# Study Problems: A Minibinder for the Activator of Photopigment and puc Expression

The target is the activator of photopigment and puc expression, from Hyphomicrobiales.

Target sequence: MYRLFYMSTARRDLEKAEVNRMLAAAALKNSLMGITGAIGYDGERFAQILEGDKNDVTGLMETIRADNRHSGIVIIAEKTVERRIYEGWGMKHMDSLIFDDFESAMADA

Starting binder sequence: SPEARELRREIREALARGTGDEEERQFRRSLAALSREASRLVGEAARAGDLARYRRNREWLIRPGRMRLRLYLESQQ

Modelled complex:
Amino acid sequence: MYRLFYMSTARRDLEKAEVNRMLAAAALKNSLMGITGAIGYDGERFAQILEGDKNDVTGLMETIRADNRHSGIVIIAEKTVERRIYEGWGMKHMDSLIFDDFESAMADA
Amino acid sequence: SPEARELRREIREALARGTGDEEERQFRRSLAALSREASRLVGEAARAGDLARYRRNREWLIRPGRMRLRLYLESQQ
């Protein structure tokens, strides 16, 4: 099992309703790919954790890098893990960037 | 800023104790990417004349940088 945390800068003209529709669609697609995770958006930045098979997560990251709704992707941390912490969530949506939550997730073995 | 300088000092000390293993290589890559993006964000705000964004972007890397440093230090124990 692989867990990856990245941050990016949202395009400045994204509306919150557009972001919400994007996240709903991504949650469905991630579930079908066996990928779980969480994402936060504060109006300026995205922060996301992805969990799944390493090849699947790596492939999804290529798609994410190509998405023009954000830029400046930085992989903050990545690790091999024993189990998911977002089981049942194709993408858990968080209303803000609460770094303590992401830090705790990446510290979890 | 004092916080950024302190973080850089802590990173230098941690890397001075490193052995050049794969965990250190990943850590160095993440730091380089964080630094590059921080520079880009500061430059964008400066060109736009957006002082509030400039000030926010100068501090952008501190929290993710500290998080990444803690994860690296844990991997070395």

Structures and outcomes here are computed, not measured: each reported effect rests on how a structure prediction model scores the interface.

Problem 1. The starting design is the current lead. A variant carries Q26R and L41V in binder helix 2 and L71F near the end of helix 3. Q26 only grazes target E78, L41 rests on target T9, and L71 sits against target M106 and A107. Give a verdict on Q26R, L41V and L71F together: tighter, looser, or same predicted binding?
Solution. Much looser, by prediction, so the lead stands. The model finds no placement of this variant it can trust, so there are no new contacts to read. The old contacts do not explain so large a loss, and the three substitutions cannot be told apart.

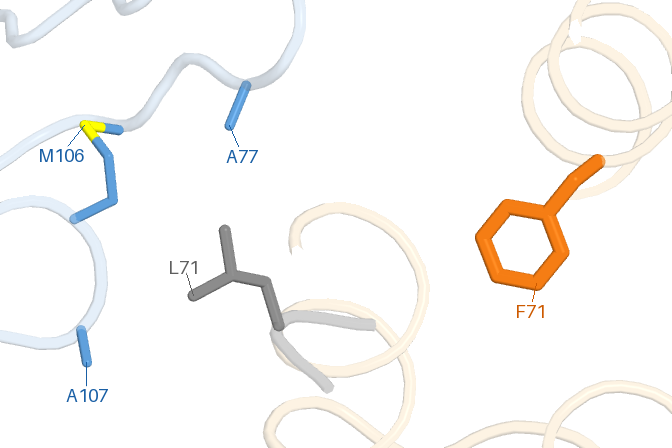
Close-up of L71F, laid onto the earlier design's pose, with the old side chain gray, the new one orange, and target residues A77, M106 and A107 blue. Each close-up shows one of several predicted models, with close polar atoms joined by dashes; the text counts only contacts that most of the models share.

Problem 2. Next come E37L in helix 2 and P64Y in helix 3. E37 lies against target G72 and V74; P64 nestles among target M7, I76 and F99. Would you kindly tell me whether this variant is a gain or a loss for predicted binding, in your view?
Solution. Seemingly a loss, and a large one; the lead is unchanged. No reliable pose emerges. Tyrosine is much bulkier than proline, so it may not fit a spot that is already filled, though E37L could equally be to blame.

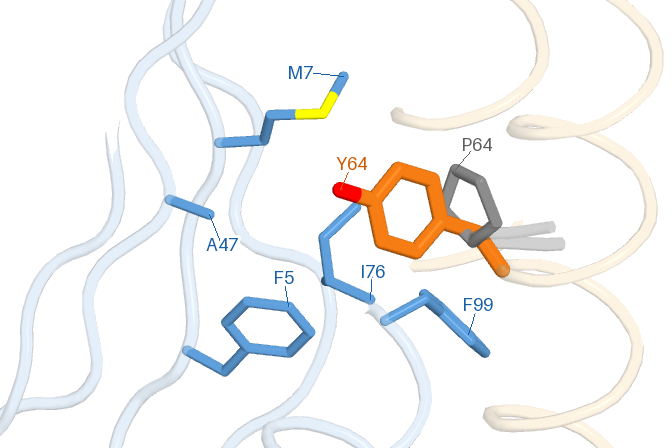
Close-up of P64Y with target residues F5, M7, A47, I76 and F99.

Problem 3. This variant combines E37K, R63T and E74K. E37 again touches target G72 and V74. R63, in helix 3, lies on target F99 and forms a salt bridge with target D100. E74, near the binder's tail, just brushes target A107. Would ordering this variant give a better predicted binder than the current lead?
Solution. No, a far worse binder is predicted, and the lead is kept. The model cannot dock it with confidence. Threonine has no charge to pair with D100, which may be part of the cost, but the three substitutions are not separated.

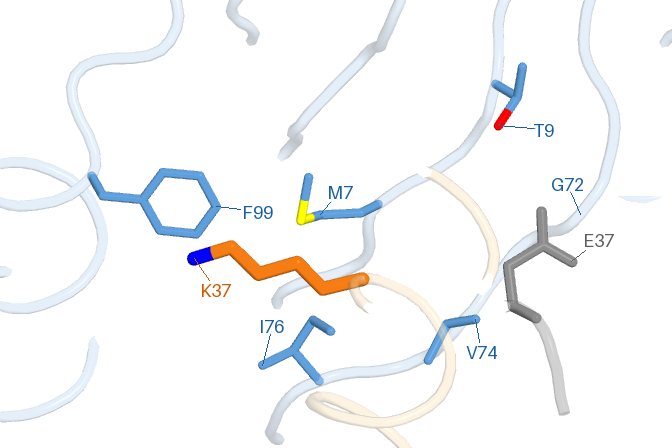
Close-up of E37K, laid onto the earlier design's pose, with target residues M7, T9, G72, V74, I76 and F99.

Problem 4. Now R40Y in helix 2 joins N57F in helix 3. R40 makes only light contact with target T9, S71 and G72, while N57 hydrogen-bonds to target R45. Does the pair weaken the predicted interaction between the binder and the target?
Solution. Yes, it weakens it greatly, so neither substitution is carried forward. Again the complex has no dependable predicted pose. Phenylalanine's side chain cannot replace the hydrogen bond to R45, but whether that causes the loss is not shown.

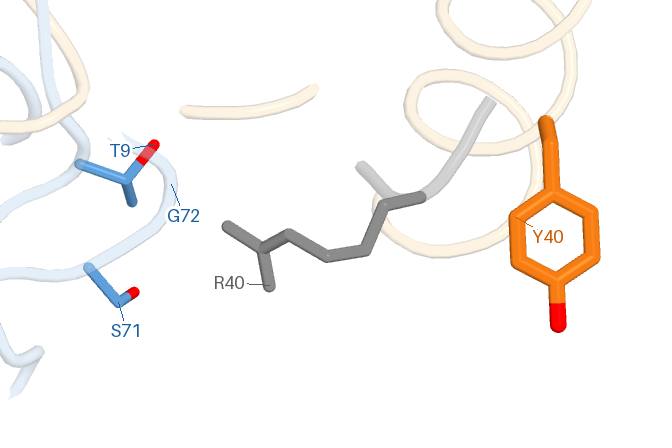
Close-up of R40Y, laid onto the earlier design's pose, with target residues T9, S71 and G72.

Problem 5. Two neighbors late in helix 3 change: R68I and L71F. R68 hydrogen-bonds to the backbone of target I76 and lies along target I76 and A77; L71 covers target M106 and A107. Verdict on the pair, as predicted?
Solution. Beneficial, by a large predicted margin: this variant becomes the current lead, and both substitutions are carried forward. I68 keeps its contact with I76, while F71 reaches I76, A77, E103, M106 and A107. R63 adds a salt bridge with target E103, although several helix 2 contacts are lost. A likely reason is that two nonpolar side chains suit this largely nonpolar patch; which contributes more is unknown.

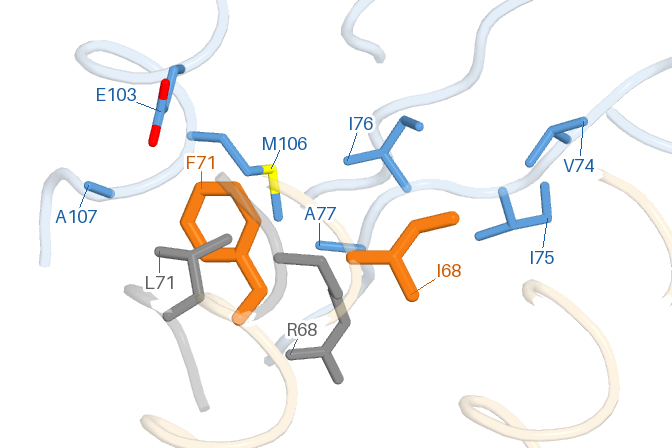
Close-up of L71F and R68I with target residues V74, I75, I76, A77, E103, M106 and A107.

Problem 6. On the new lead, try Q26H, R53N and M67Y. Q26 grazes target I75 and E78. R53, in helix 3, sits close to target R12, a like charge. M67, also in helix 3, is packed against target F5, F99 and E103. Is this variant a stronger or weaker predicted binder than the current lead?
Solution. Weaker, and by a wide predicted margin; the lead holds. Y67 actually touches more of the target, adding I76, M106 and a hydrogen bond to the backbone of E103. H26 and N53 make only faint contacts. The contact list does not explain the drop.

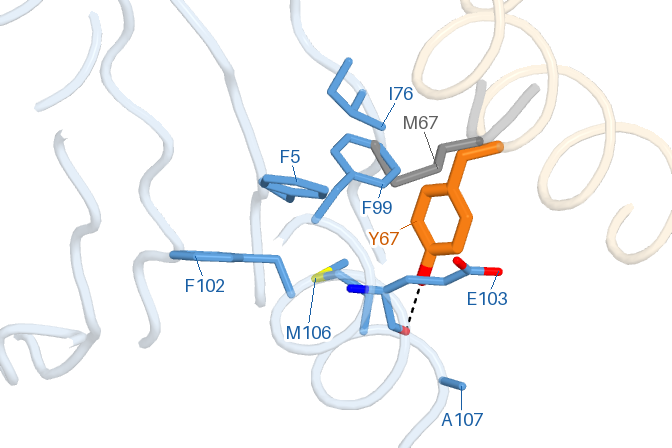
Close-up of M67Y with target residues F5, I76, F99, F102, E103, M106 and A107.

Problem 7. This variant pairs L41Y in helix 2 with R70Y in helix 3. L41 lightly touches target T9 and R45; R70 forms a salt bridge with target E103. Give a verdict on the pair: tighter, looser, or same predicted binding?
Solution. Looser, plainly though not drastically, by prediction. The lead remains. Y41 gains a hydrogen bond to T9 and fuller contact with T9 and R45, but Y70 has no stable target contact. Losing the positive charge opposite E103 probably matters, although L41Y may share the blame.

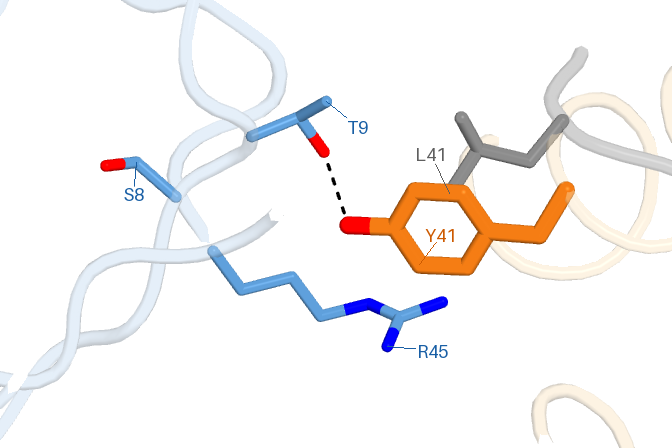
Close-up of L41Y with target residues S8, T9 and R45.

Problem 8. Consider E37T in helix 2 with W60D in helix 3. In the lead, E37 hydrogen-bonds to target T9 and rests on target G72, while W60 lies against target R45. Would you kindly tell me whether this variant is a gain or a loss for predicted binding, in your view?
Solution. Seemingly a heavy loss, so the lead is retained. The model settles on no credible pose. Aspartate lacks tryptophan's broad aromatic surface, a plausible cost at position 60, but E37T changed at the same time.

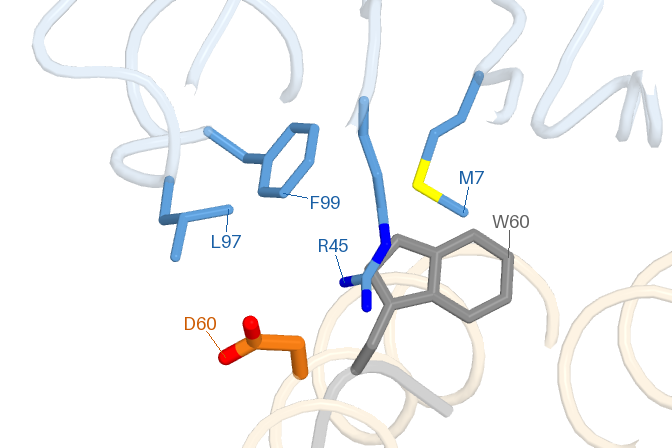
Close-up of W60D with target residues M7, R45, L97 and F99.

Problem 9. Here are Q26F and S30W, both in helix 2, with N57Q in helix 3. Q26 skims target I75 and E78, S30 hydrogen-bonds to the backbone of target I75, and N57 hydrogen-bonds to target R45. Would ordering this variant give a better predicted binder than the current lead?
Solution. No, a far worse one is predicted, and the lead does not move. The docking is too uncertain to read. Tryptophan is far larger than serine and may not fit so close to the target, but none of the three substitutions is isolated.

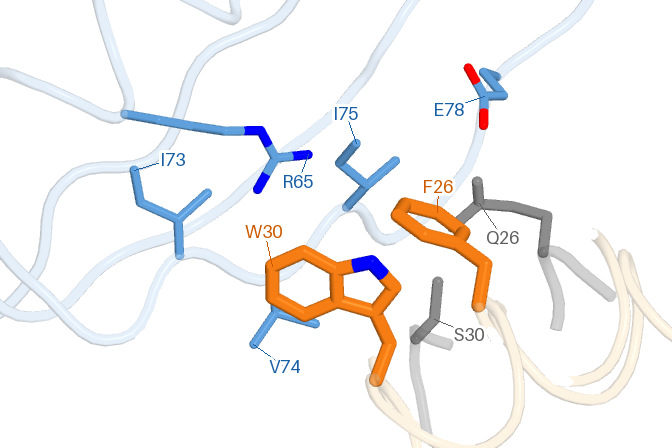
Close-up of S30W and Q26F with target residues R65, I73, V74, I75 and E78.

Problem 10. This variant has N57A and F71L, both in helix 3. N57 hydrogen-bonds to target R45; F71 covers target I76, A77, E103, M106 and A107. Does the pair weaken the predicted interaction between the binder and the target?
Solution. Yes, severely, by prediction; F71 and N57 stay in the lead. A57 has no steady target contact, and L71 loses I76 and A77. The pose also shifts, and R63 loses its salt bridges with D100 and E103. Leucine offers less surface than phenylalanine, which may contribute, but N57A is not ruled out.

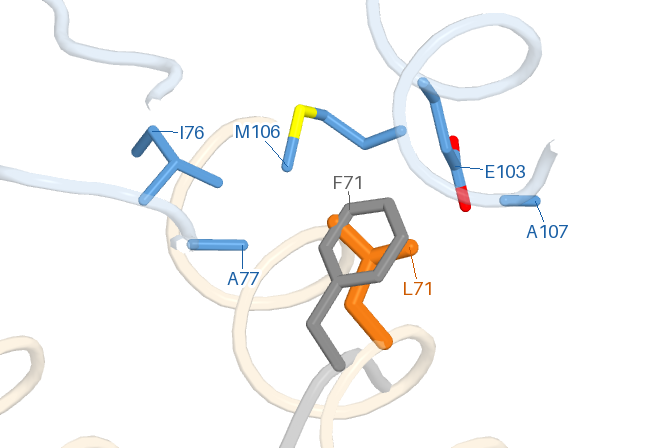
Close-up of F71L with target residues I76, A77, E103, M106 and A107.

Problem 11. Two arginines become acids: R40E in helix 2 and R63E in helix 3. R40 brushes target T9 and S71. R63 lies on target F99 and pairs with target D100 and E103. Verdict on the pair, as predicted?
Solution. Detrimental, strongly so by prediction, and the lead is untouched. No trustworthy pose results. At position 63 a negative charge would face two acids, so repulsion is a likely reason, with R40E's share unknown.

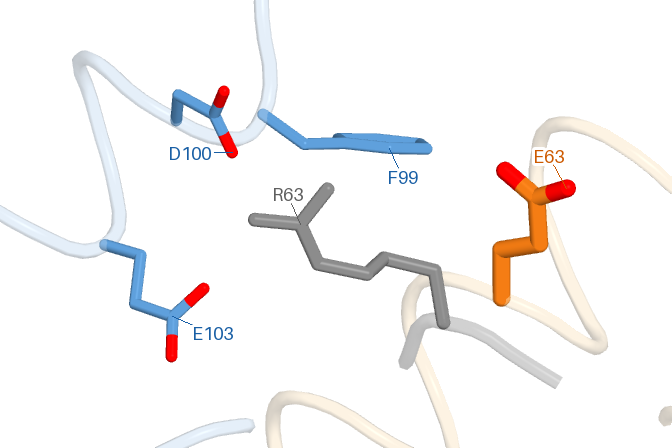
Close-up of R63E, laid onto the earlier design's pose, with target residues F99, D100 and E103.

Problem 12. Q26R in helix 2 is combined with E59R and L61A in helix 3. Q26 lightly touches target I75 and E78; E59 and L61 have no steady target contact. Is this variant a stronger or weaker predicted binder than the current lead?
Solution. Stronger, by a plain predicted margin: it is the new current lead, and all three substitutions are carried forward. R26 now lies against E78, though its charge also sits near target K54. R59 and A61 still touch nothing steadily. Opposite charges at R26 and E78 may help, but credit cannot be assigned. The N57 hydrogen bond to R45 disappears here, so this gain does not depend on it.

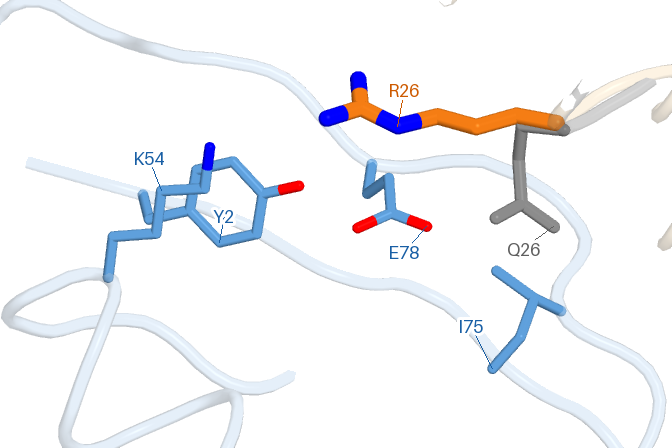
Close-up of Q26R with target residues Y2, K54, I75 and E78.

Problem 13. On this lead, try E37R in helix 2 with R63M in helix 3. E37 hydrogen-bonds to target T9 and touches G72; R63 rests on target F99 and bridges to target D100 and E103. Give a verdict on the pair: tighter, looser, or same predicted binding?
Solution. Much looser, by prediction, and the lead persists. The model offers no firm pose. Methionine is nonpolar and cannot pair with the two acids, a probable cost, but E37R may matter as much.

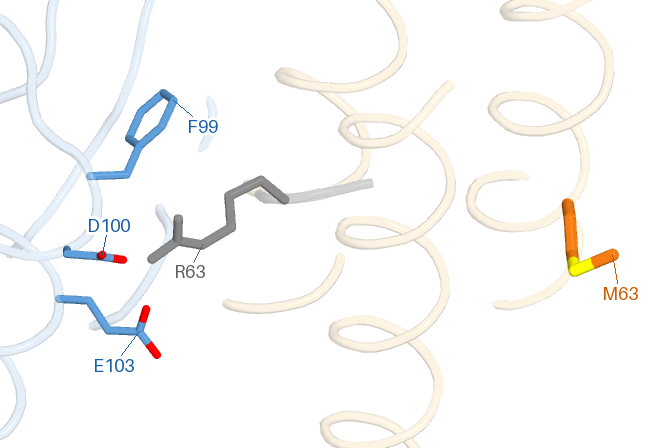
Close-up of R63M, laid onto the earlier design's pose, with target residues F99, D100 and E103.

Problem 14. L41Y returns, this time with R63V. L41 lightly touches target T9 and R45, and R63 has the same three partners as before: F99, D100 and E103. Would you kindly tell me whether this variant is a gain or a loss for predicted binding, in your view?
Solution. Seemingly a loss, plain rather than large; the lead stays. Y41 hydrogen-bonds to T9, but E37 loses its own bond there. V63 keeps F99 and gives up both salt bridges, since valine has no charge. That is a likely reason, though L41Y has now accompanied two losses.

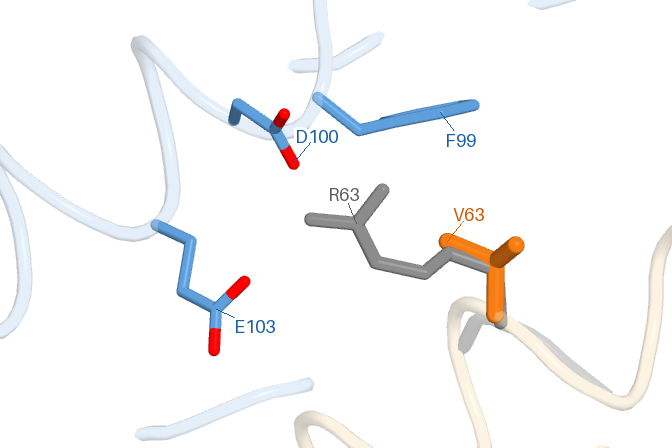
Close-up of R63V with target residues F99, D100 and E103.

Problem 15. Helix 3 takes W60E and R70H. W60 packs against target M7 and R45, while R70 contacts target E103 and forms a salt bridge with it. Would ordering this variant give a better predicted binder than the current lead?
Solution. No, a far worse binder is predicted, and W60 and R70 remain. The complex cannot be placed with confidence. As with aspartate earlier, glutamate lacks tryptophan's aromatic surface, which may explain part of the loss; R70H is not separated from it.

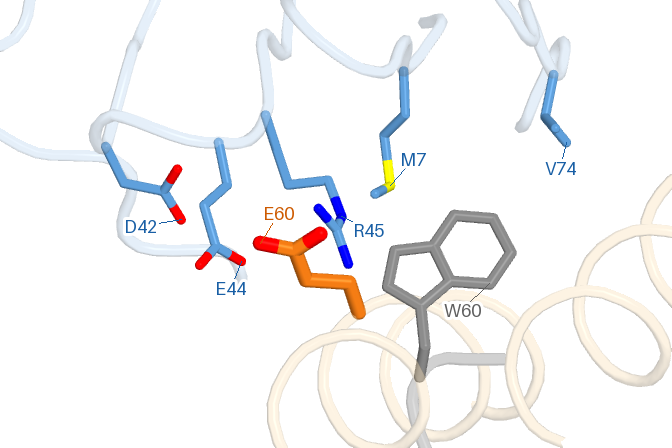
Close-up of W60E, laid onto the earlier design's pose, with target residues M7, D42, E44, R45 and V74.

Problem 16. Three helix 3 positions change: R63Y, I68V and F71Q. R63 touches target F99 and pairs with D100 and E103, I68 sits on target I76, and F71 covers target I76, A77, E103, M106 and A107. Does this variant weaken the predicted interaction between the binder and the target?
Solution. Yes, by a large predicted margin, so the lead is kept. Y63 holds F99 and a hydrogen bond to D100, V68 still meets I76, but Q71 keeps only A77. A new salt bridge between R26 and E78 does not compensate. Polar glutamine probably suits the nonpolar patch poorly, though the three effects are mixed.

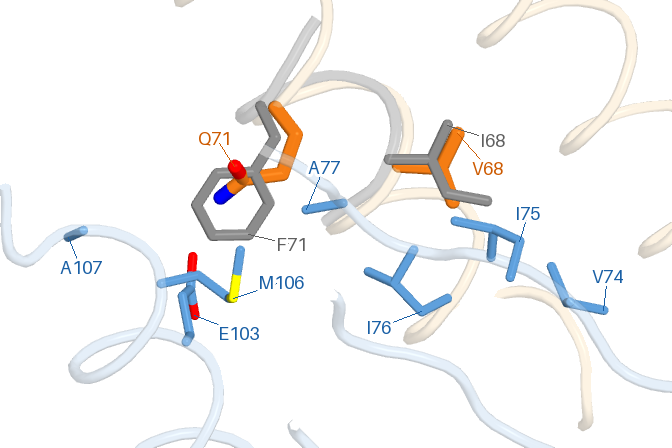
Close-up of F71Q and I68V with target residues V74, I75, I76, A77, E103, M106 and A107.

The overall best is the variant from problem 12, predicted to be far better than the start. It carries Q26R, E59R, L61A, R68I and L71F.

Final binder sequence: SPEARELRREIREALARGTGDEEERRFRRSLAALSREASRLVGEAARAGDLARYRRNRRWAIRPGRMILRFYLESQQ

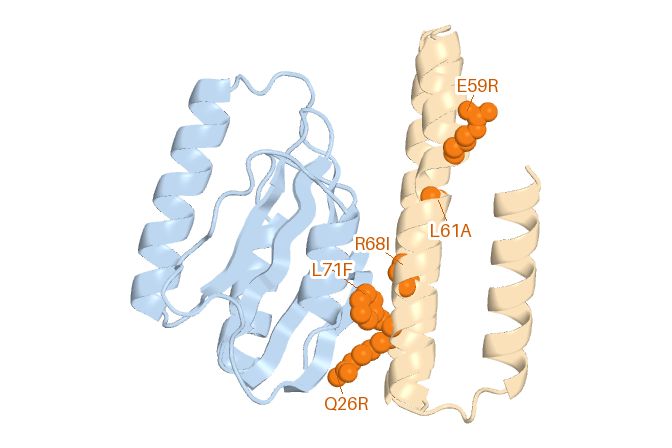
The whole final complex, target pale blue and binder pale orange, with the side chains that differ from the start as orange spheres.

What does this target want from a binder? The predictions favor a helix 3 that carries most of the interface. Its arginines at 63 and 70 face the target's acids, D100 and E103. Every uncharged or acidic replacement tried at 63 came with a loss, as did tyrosine and histidine at 70, so positive charge looks worth keeping at both. Position 71 favors a large nonpolar side chain: phenylalanine spans I76, A77, M106 and A107, and the best design has it, while variants returning to leucine or taking glutamine fared worse. Isoleucine at 68 goes with it, though its separate value is untested. At 60, the predictions favor tryptophan against M7 and R45 over either acid. Keeping P64 and M67 is also favored, since tyrosine accompanied a large loss at each.

In helix 2, the predictions favor glutamate at 37, near T9 and G72; leucine, lysine, threonine and arginine all appeared in losing variants. Small S30, bonded to the backbone of I75, is best left alone, and leucine at 41 looks safer than valine or tyrosine. Arginine at 26 is compatible with the best design, beside E78, but it also appeared in a losing variant. N57 is unclear: its replacements all came with losses, yet the best design does without its hydrogen bond.

Avoid, then, acids facing D100 and E103, polar groups on the nonpolar patch, and trust in contact gains alone. Most substitutions were tested in company, so these remain leanings, not proofs.